The starting design is an antibody Fv set against an RNase H type-1 domain-containing protein from Araneidae, the orb-weaver spiders. All structures and binding outcomes here are computed rather than measured, so they may be mistaken.

Target sequence: MEIYTDGSAMDGRYGSGLVVLYYGQKIHSEMRRLEDYASVYQAELVAIHMALTWSLSLKEVTSINLYSDSRSALQALADPSNTSELVLEVKRIRELEIARRLVFLHWVKAHVGYLGNELADESAKEATKLNNVGGTWKKPRSRISKT

Starting design: VH: QVQLQESGPGLVAPSQSLSITCTVSGFSLTYHTVNWVRQPPGKGLEWLGMIYASGSTSYNSALKSRLSISKDNSKSQVFLKMNSLHTDDTARYYCARIEYNTIDYWGQGTTVTVSS VL: DIVLTQSPASLSASVGETVTITCRASGNIINLLAWYQQKQGKSPQLLVYYANRLADGVPSRFSGSGSGTQYSLKINSLQPDDFGSYYCQHTIDTYTFGGGTKLEIK

The predicted pose of the binder on its target:
């Protein structure tokens, strides 16, 4: 089970996308437009959050491989001192997944022909064209502490 | 215990819009996908679309231009809107939870009749 | 979109018989197929997921099988409570249903 995630910005709009490949076949995709005050970094993290949340619904899958071309998003998730609200929420979902199955996060180089990454990039760009903003992650952007 | 309950208008005129509310309990819309399925009288099941935990949506391609699904996580409510109704849209409408990529809990459904 | 074709559309059988219902996909669905039972006047209920896994509480006389584009639901030793309608569904991108099979008592 391979999941590719990407965040994109086009014309001041931000989008998150993901594509799931199973035995090389696309079985799932999602896209979500973010608020216009978001960032590509946030769009990348939201895409990872969407992917891990979706994979909670899987039965009898023993491992998942999640691919991102965002080194900064993956580094934020690996940093135990990062306490931003969005990063903490992604970490929390990852902990729920690790209790169920093996979870591998991989960095991939953008634009080098990985089909799943190209599909995820396309999904994220298409998300920027949606009429409606899906959901809110305003609290992570505002850096308001939860303590 | 998981529950879903649909609330709709009952009778709607052609060309108008349909709005149905699904109220859920026993689970969180933050972590679960909810979908909509309809069944015309004496006919089979037709998947309409769904809203993922993330808030993204997916629709039946034949109906996509007329459908909108949204939710309010804090109120535990999912909303279905369908525009430009025809008499063929007469059906029982279900909201249902997705778990493990299947539909594990169904609402009782609400009947919507599209008639003059 | 992948289309599911169920056959037969209707079936008559006696209690104690074994029946098989088929579901054909227009493209490979890699075992991402579910079966549902709907009794008259009731909401559908999940029987089988991932082509061959029984949902909790489903009797072992139900079994799912198949791969690729061809899938089947088998019901051994039919009971009076098994009569109703049966639907297959794939879960690739969209959650498309088959046309249904009505199982009636002979």
């Amino acid at each position: 089970m391979e999941i590719y995630t990407d965040g994109s910005a086009m014309d001041g709009r931000y989008g998150s996308g993901l594509v799931v490949l199973y035995y090389g076949q696309k079985i799932h995709s999602e896209m979500r437009r973010l608020e216009d005050y978001a960032s590509v970094y946030q769009a990348e993290l939201v895409a990872i959050h969407m992917a891990l949340t979706w994979s909670l619904s899987l039965k009898e899958v023993t491992s998942i491989n999640l691919y991102s071309d965002s080194r900064s998003a993956l580094q934020a998730l690996a940093d135990p001192s990062n306490t931003s609200e969005l990063v903490l929420e992604v970490k929390r979902i990852r902990e729920l997944e690790i209790a169920r199955r093996l979870v591998f996060l991989h960095w991939v180089k953008a634009h080098v022909g990985y089909l799943g990454n190209e599909l995820a990039d396309e999904s994220a760009k298409e998300a920027t064209k949606l009429n409606n903003v899906g959901g809110t992650w305003k609290k992570p952007r505002s850096r308001i502490s939860k303590t | 215990q998981v529950q879903l309950q649909e609330s709709g208008p009952g009778l709607v005129a052609p060309s108008q819009s349909l709005s149905i509310t699904c109220t859920v309990s026993g689970f969180s819309l933050t972590y679960h996908t909810v979908n909509w399925v309809r069944q015309p009288p004496g006919k089979g099941l037709e998947w309409l679309g769904m809203i993922y935990a993330s808030g993204s949506t997916s629709y039946n391609s034949a109906l996509k231009s007329r459908l909108s699904i949204s939710k309010d996580n804090s109120k535990s409510q999912v909303f279905l809107k369908m525009n430009s109704l025809h008499t063929d849209d007469t059906a029982r409408y279900y909201c249902a939870r997705i778990e493990y990529n299947t539909i594990d809990y169904w609402g009782q459904g609400t009947t919507v009749t599209v008639s003059s | 979109d992948i289309v599911l074709t169920q056959s037969p559309a209707s079936l008559s059988a006696s209690v104690g018989e074994t029946v098989t219902i088929t579901c054909r996909a227009s493209g490979n669905i890699i075992n991402l197929l579910a079966w549902y039972q709907q009794k008259q006047g009731k909401s559908p209920q999940l029987l089988v997921y991932y082509a061959n896994r029984l949902a909790d509480g489903v009797p072992s006389r139900f079994s799912g099988s198949g791969s690729g584009t061809q899938y089947s639901l088998k019901i051994n030793s039919l009971q009076p409570d098994d009569f109703g309608s049966y639907y297959c569904q794939h879960t690739i991108d969209t959650y498309t249903f088959g046309g249904g099979t009505k199982l009636e008592i002979k």

Binder residues carry H: or L: for the heavy or light chain, and target residues have no prefix. Numbering runs sequentially along each chain and follows no antibody scheme.

The Fv spans a target strand and the neighbouring helices. In CDR-L3, L:D93 pairs backbone to backbone with I27, and L:I92 rests against the same residue. Further along the strand, CDR-H2 meets H28 and E30, while H:Y31 in CDR-H1 reaches R92. H:Y100 in CDR-H3 shares a backbone hydrogen bond with S57 at the end of a helix, and CDR-L2 faces K59 and E60 in the loop that follows.

The first variant is L:R53->N, and predicted affinity rises. The arginine in CDR-L2 forms a salt bridge with E60, whereas asparagine makes no lasting contact. Elsewhere, H:S56 moves its hydrogen bond from E30 to the backbone of M31. These contacts do not readily explain the gain, but the change is carried forward.

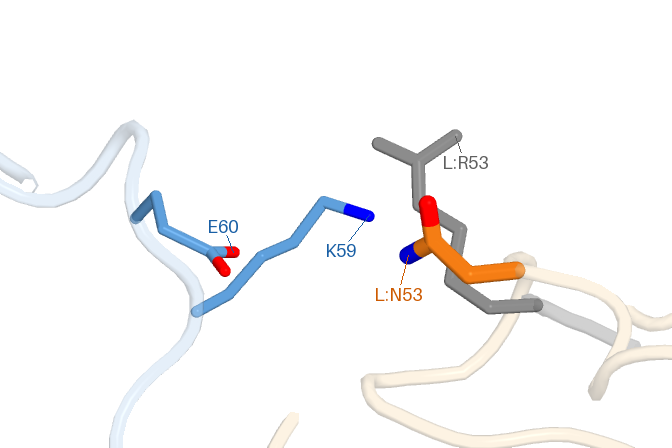
L:R53->N near K59 and E60, with the old side chain in gray, the new one in orange and target residues in blue. Only one of the repeated predictions is pictured each time, with dashes for its possible hydrogen bonds; the text goes by what most predictions agree on, which may be fewer bonds.

With H:S56->R/L:I92->A, predicted binding is much weaker than for the best design so far, and the complex has no reliable pose. Arginine may be too large where serine nestles against E30 and M31, and alanine offers I27 less hydrophobic surface than isoleucine does. Either change could be responsible.

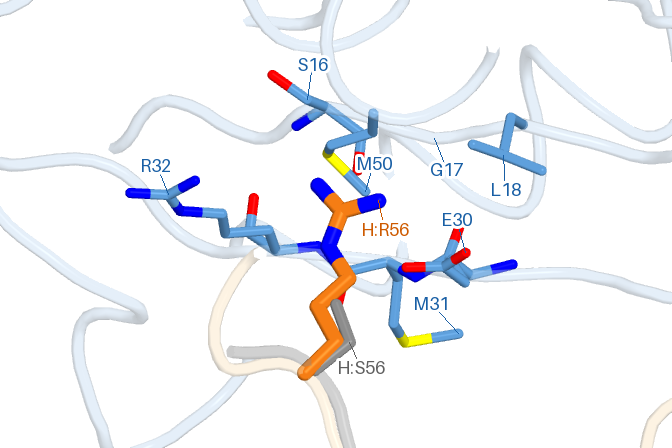
H:S56->R, laid onto the earlier design's pose, near E30, M31, R32 and M50.

For H:Y52->H/H:N101->Q, the modelled interaction gets stronger. Histidine keeps a ring against H28 and E30, though tyrosine's hydrogen bond to H28 disappears. Glutamine, one methylene longer than asparagine, turns a glancing contact with L58 into real packing. The extra reach may help, but the two effects cannot be separated. Both changes stay.

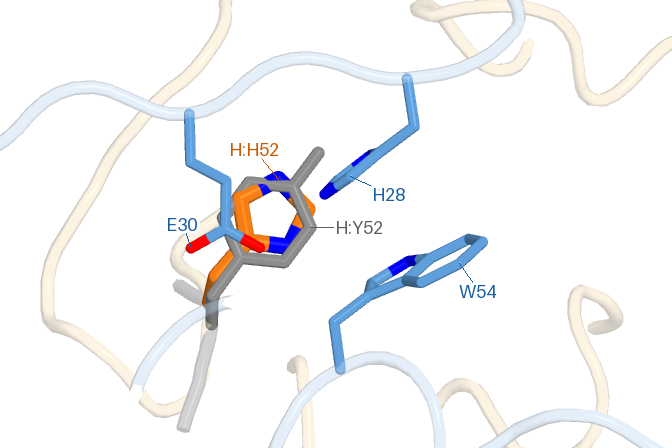
H:Y52->H beside H28, E30 and W54.

Computed binding goes down with H:T30->R/H:Y100->K. Threonine and arginine alike only graze T53. The lysine preserves the backbone bond to S57, but gives up tyrosine's contact with L58 and puts a positive charge close to K59. Lost packing and repulsion are both plausible costs.

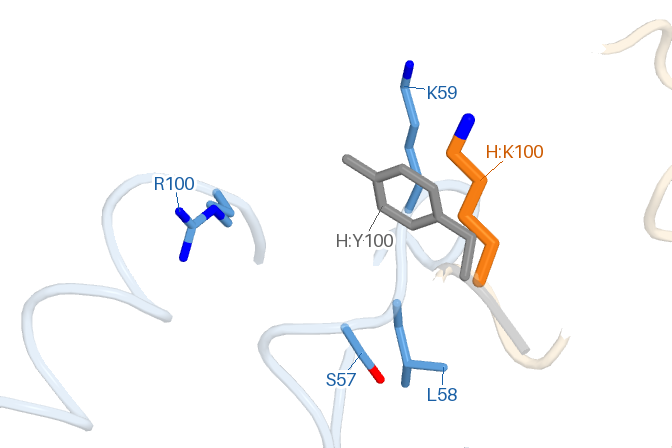
H:Y100->K with target residues S57, L58, K59 and R100.

H:S54->W is predicted to be strongly deleterious. The serine hydrogen-bonds to E30 and sits against M50. Tryptophan loses that bond while touching V46, H49 and M50 and forming hydrogen bonds with R32 and H49. New contacts do not guarantee a better fit, and this spot seems to suit a small polar side chain.

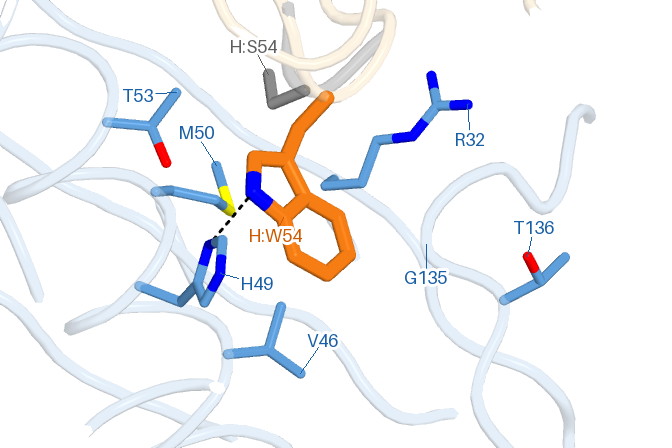
H:S54->W among R32, V46, H49 and M50.

Next comes H:Y100->K/L:T94->G, for which predicted affinity falls sharply. No dependable pose emerges, so there are no new contacts to read. L:T94 has no regular contact with the target, but glycine might loosen CDR-L3 right beside its pairing with I27, adding to any cost of the lysine.

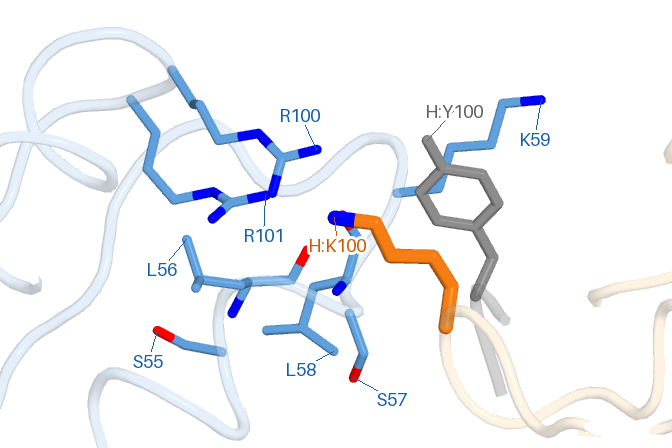
H:Y100->K, superimposed on the earlier design's pose, near S57, L58 and K59.

H:Y100->F/L:Y50->R makes predicted binding weaker. Phenylalanine lies against M1, L58 and V61 without the backbone bond to S57, and H:Q101 lets go of L58. The arginine exchanges tyrosine's packing against K59 for a salt bridge with E60. That charge pair apparently does not make up for the losses.

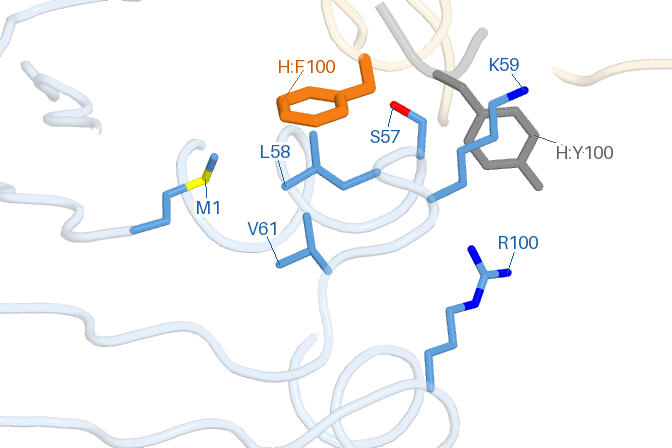
H:Y100->F near M1, S57, L58 and V61.

On its own, H:Y100->K is predicted to be deleterious. The backbone bond to S57 and the contact with K59 survive, but the contact with L58 does not. In this setting, a flexible charged chain is probably a poor substitute for an aromatic ring lying against leucine.

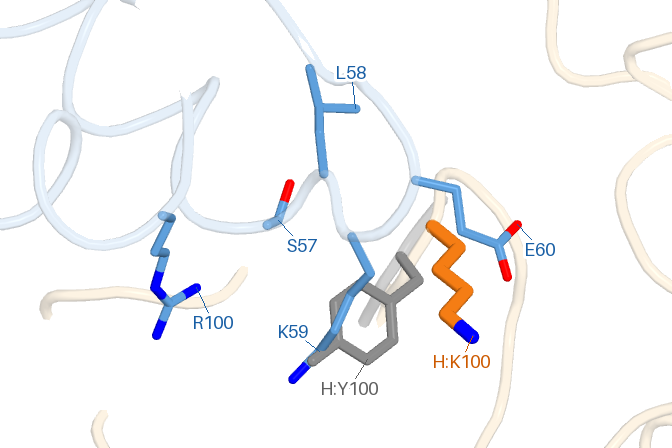
H:Y100->K beside S57, L58, K59 and E60.

H:H52->Y/L:N53->R restores two starting residues, and the modelled interaction gets weaker. Tyrosine covers H28 and E30 as histidine does, and arginine regains its salt bridge with E60. Meanwhile H:S56 switches its hydrogen bond from M31 back to E30. This agrees with the earlier preference for L:N53, although the tyrosine may contribute too.

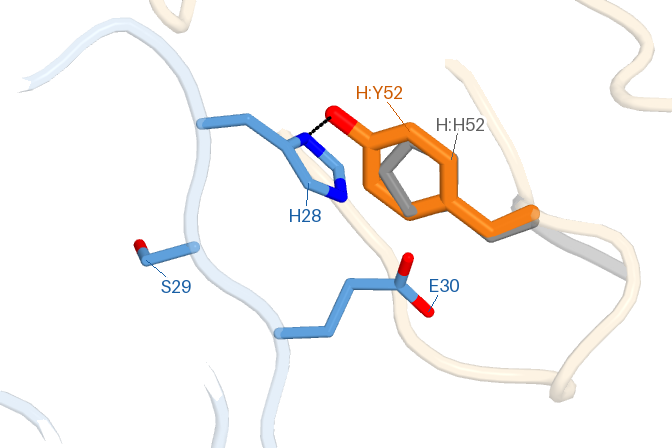
H:H52->Y next to H28, S29 and E30.

With H:Y100->K/L:L32->F, computed binding goes up. Phenylalanine in CDR-L1 retains leucine's contacts with Y22 and I27 and also reaches K59. The lysine, still bonded to S57 through its backbone, now forms a salt bridge with E60. On either side of it, H:E99 settles against S57 and H:Q101 gains a hydrogen bond to the K59 backbone.

Since lysine alone lowers predicted affinity, the phenylalanine is what turns the result around. It may outweigh the lysine's cost or help it find a better position, and without a variant carrying only L:L32->F we cannot tell which. The pair becomes part of the best design so far.

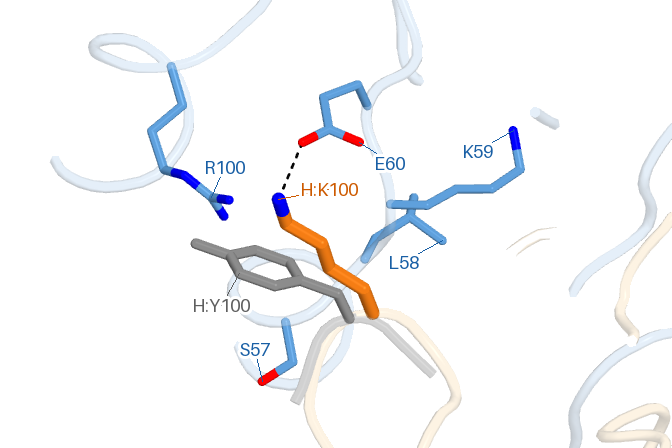
H:Y100->K alongside the target stretch from S57 to E60.

Predicted affinity falls steeply for H:Y31->N/H:Q101->R. Asparagine keeps none of tyrosine's contacts with L56, S57 and R92. The arginine leaves L58 and K59 for I27, and H:K100 loses its backbone bond to S57. Together the changes seem to undo the heavy chain's hold on the helix end, despite a new salt bridge between H:E99 and K59.

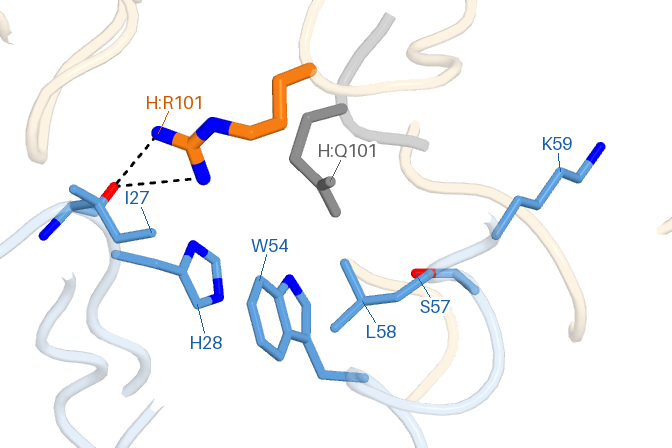
H:Q101->R with I27, S57, L58 and K59.

The single change L:D93->S leaves predicted binding far weaker. Serine maintains the backbone pairing with I27, but lacks aspartate's salt bridge to K26 and hydrogen bond to S29. Some CDR-H3 contacts with S57 and K59 also drop away. Backbone pairing alone appears insufficient here, with the carboxylate helping to fix the loop against the strand.

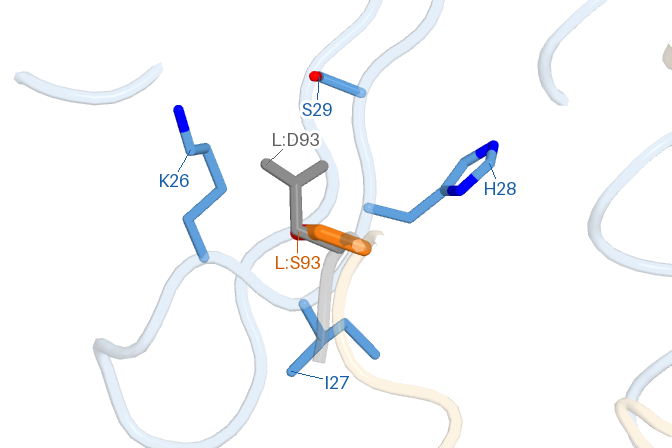
L:D93->S along K26, I27, H28 and S29.

For L:I92->F, the modelled interaction gets much weaker. Isoleucine rests against I27, whereas the phenylalanine variant cannot be placed on the target with confidence. Both side chains are hydrophobic, so size or shape is the likely problem: a broad ring may not fit where a branched chain does.

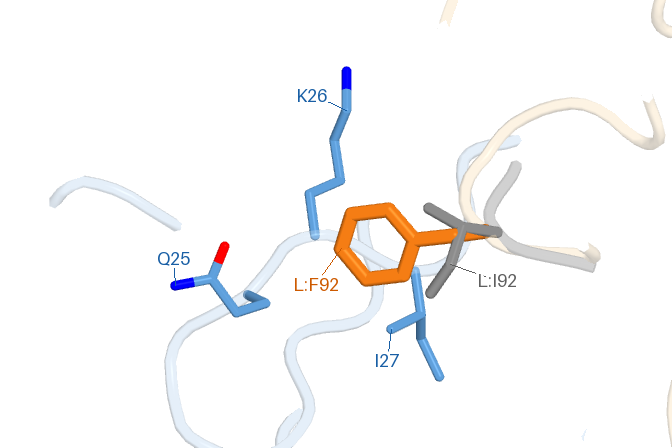
L:I92->F near Q25, K26 and I27.

L:I29->V/L:F32->Y sends computed binding down a long way, and the binding pose becomes uncertain. L:I29 only brushes Q25, but shortening it could alter how CDR-L1 is supported. Tyrosine adds a hydroxyl to a ring lodged among Y22, I27 and K59, where it might lack a partner. Neither explanation is tested separately.

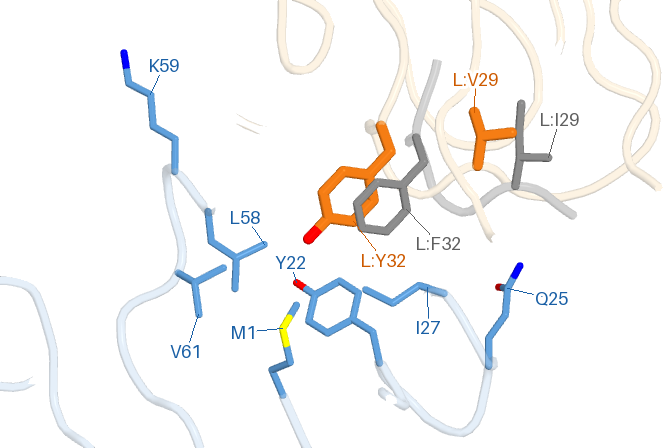
L:I29->V/L:F32->Y with Y22, Q25, I27 and K59.

H:S56->M/H:K100->V is predicted to be highly deleterious, again with no trustworthy pose. Methionine replaces a small hydroxyl-bearing side chain beside E30 and M31 with a long nonpolar one. Valine cannot form lysine's salt bridge to E60, and its branching could disturb the backbone that meets S57. The cause remains unresolved.

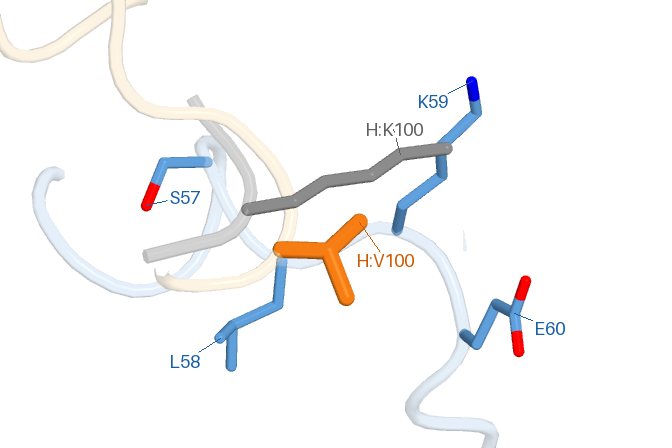
H:K100->V beside S57, L58, K59 and E60.

The best design overall carries H:Y52->H/H:Y100->K/H:N101->Q/L:L32->F/L:R53->N. Its interface is modelled with confidence, and its predicted binding is much stronger than that of the starting design.

Final design: VH: QVQLQESGPGLVAPSQSLSITCTVSGFSLTYHTVNWVRQPPGKGLEWLGMIHASGSTSYNSALKSRLSISKDNSKSQVFLKMNSLHTDDTARYYCARIEKQTIDYWGQGTTVTVSS VL: DIVLTQSPASLSASVGETVTITCRASGNIINFLAWYQQKQGKSPQLLVYYANNLADGVPSRFSGSGSGTQYSLKINSLQPDDFGSYYCQHTIDTYTFGGGTKLEIK

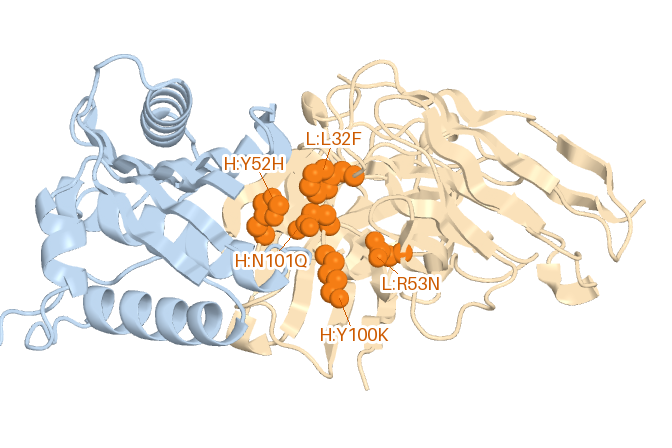
The whole final complex, with the target in pale blue, the binder in pale orange and side chains that differ from the start as orange spheres.

The predictions favor a binder that holds both the strand around I27 and the helix end at S57. On the strand, they favor aspartate at L:93, combining backbone pairing with a charge matched to K26. Hydrophobic cover for I27 comes from isoleucine at L:92 and phenylalanine at L:32. Near E30, the preferred arrangement has small polar serines at H:54 and H:56 and a ring, here histidine, at H:52.

At the helix end, the favored design keeps tyrosine at H:31, glutamine at H:101 and the backbone bond from H:100 to S57. The side chain at H:100 depends on context: tyrosine is preferred while L:32 is leucine, and lysine features in a gain only alongside L:F32.

The predictions argue against large aromatic replacements at H:54 or L:92 and against removing the charge at L:93. Less directly, they discourage long side chains at H:56 and tyrosine at L:32. Nor do they reward a salt bridge to E60 for its own sake, since at L:53 they prefer an asparagine that hardly meets the target.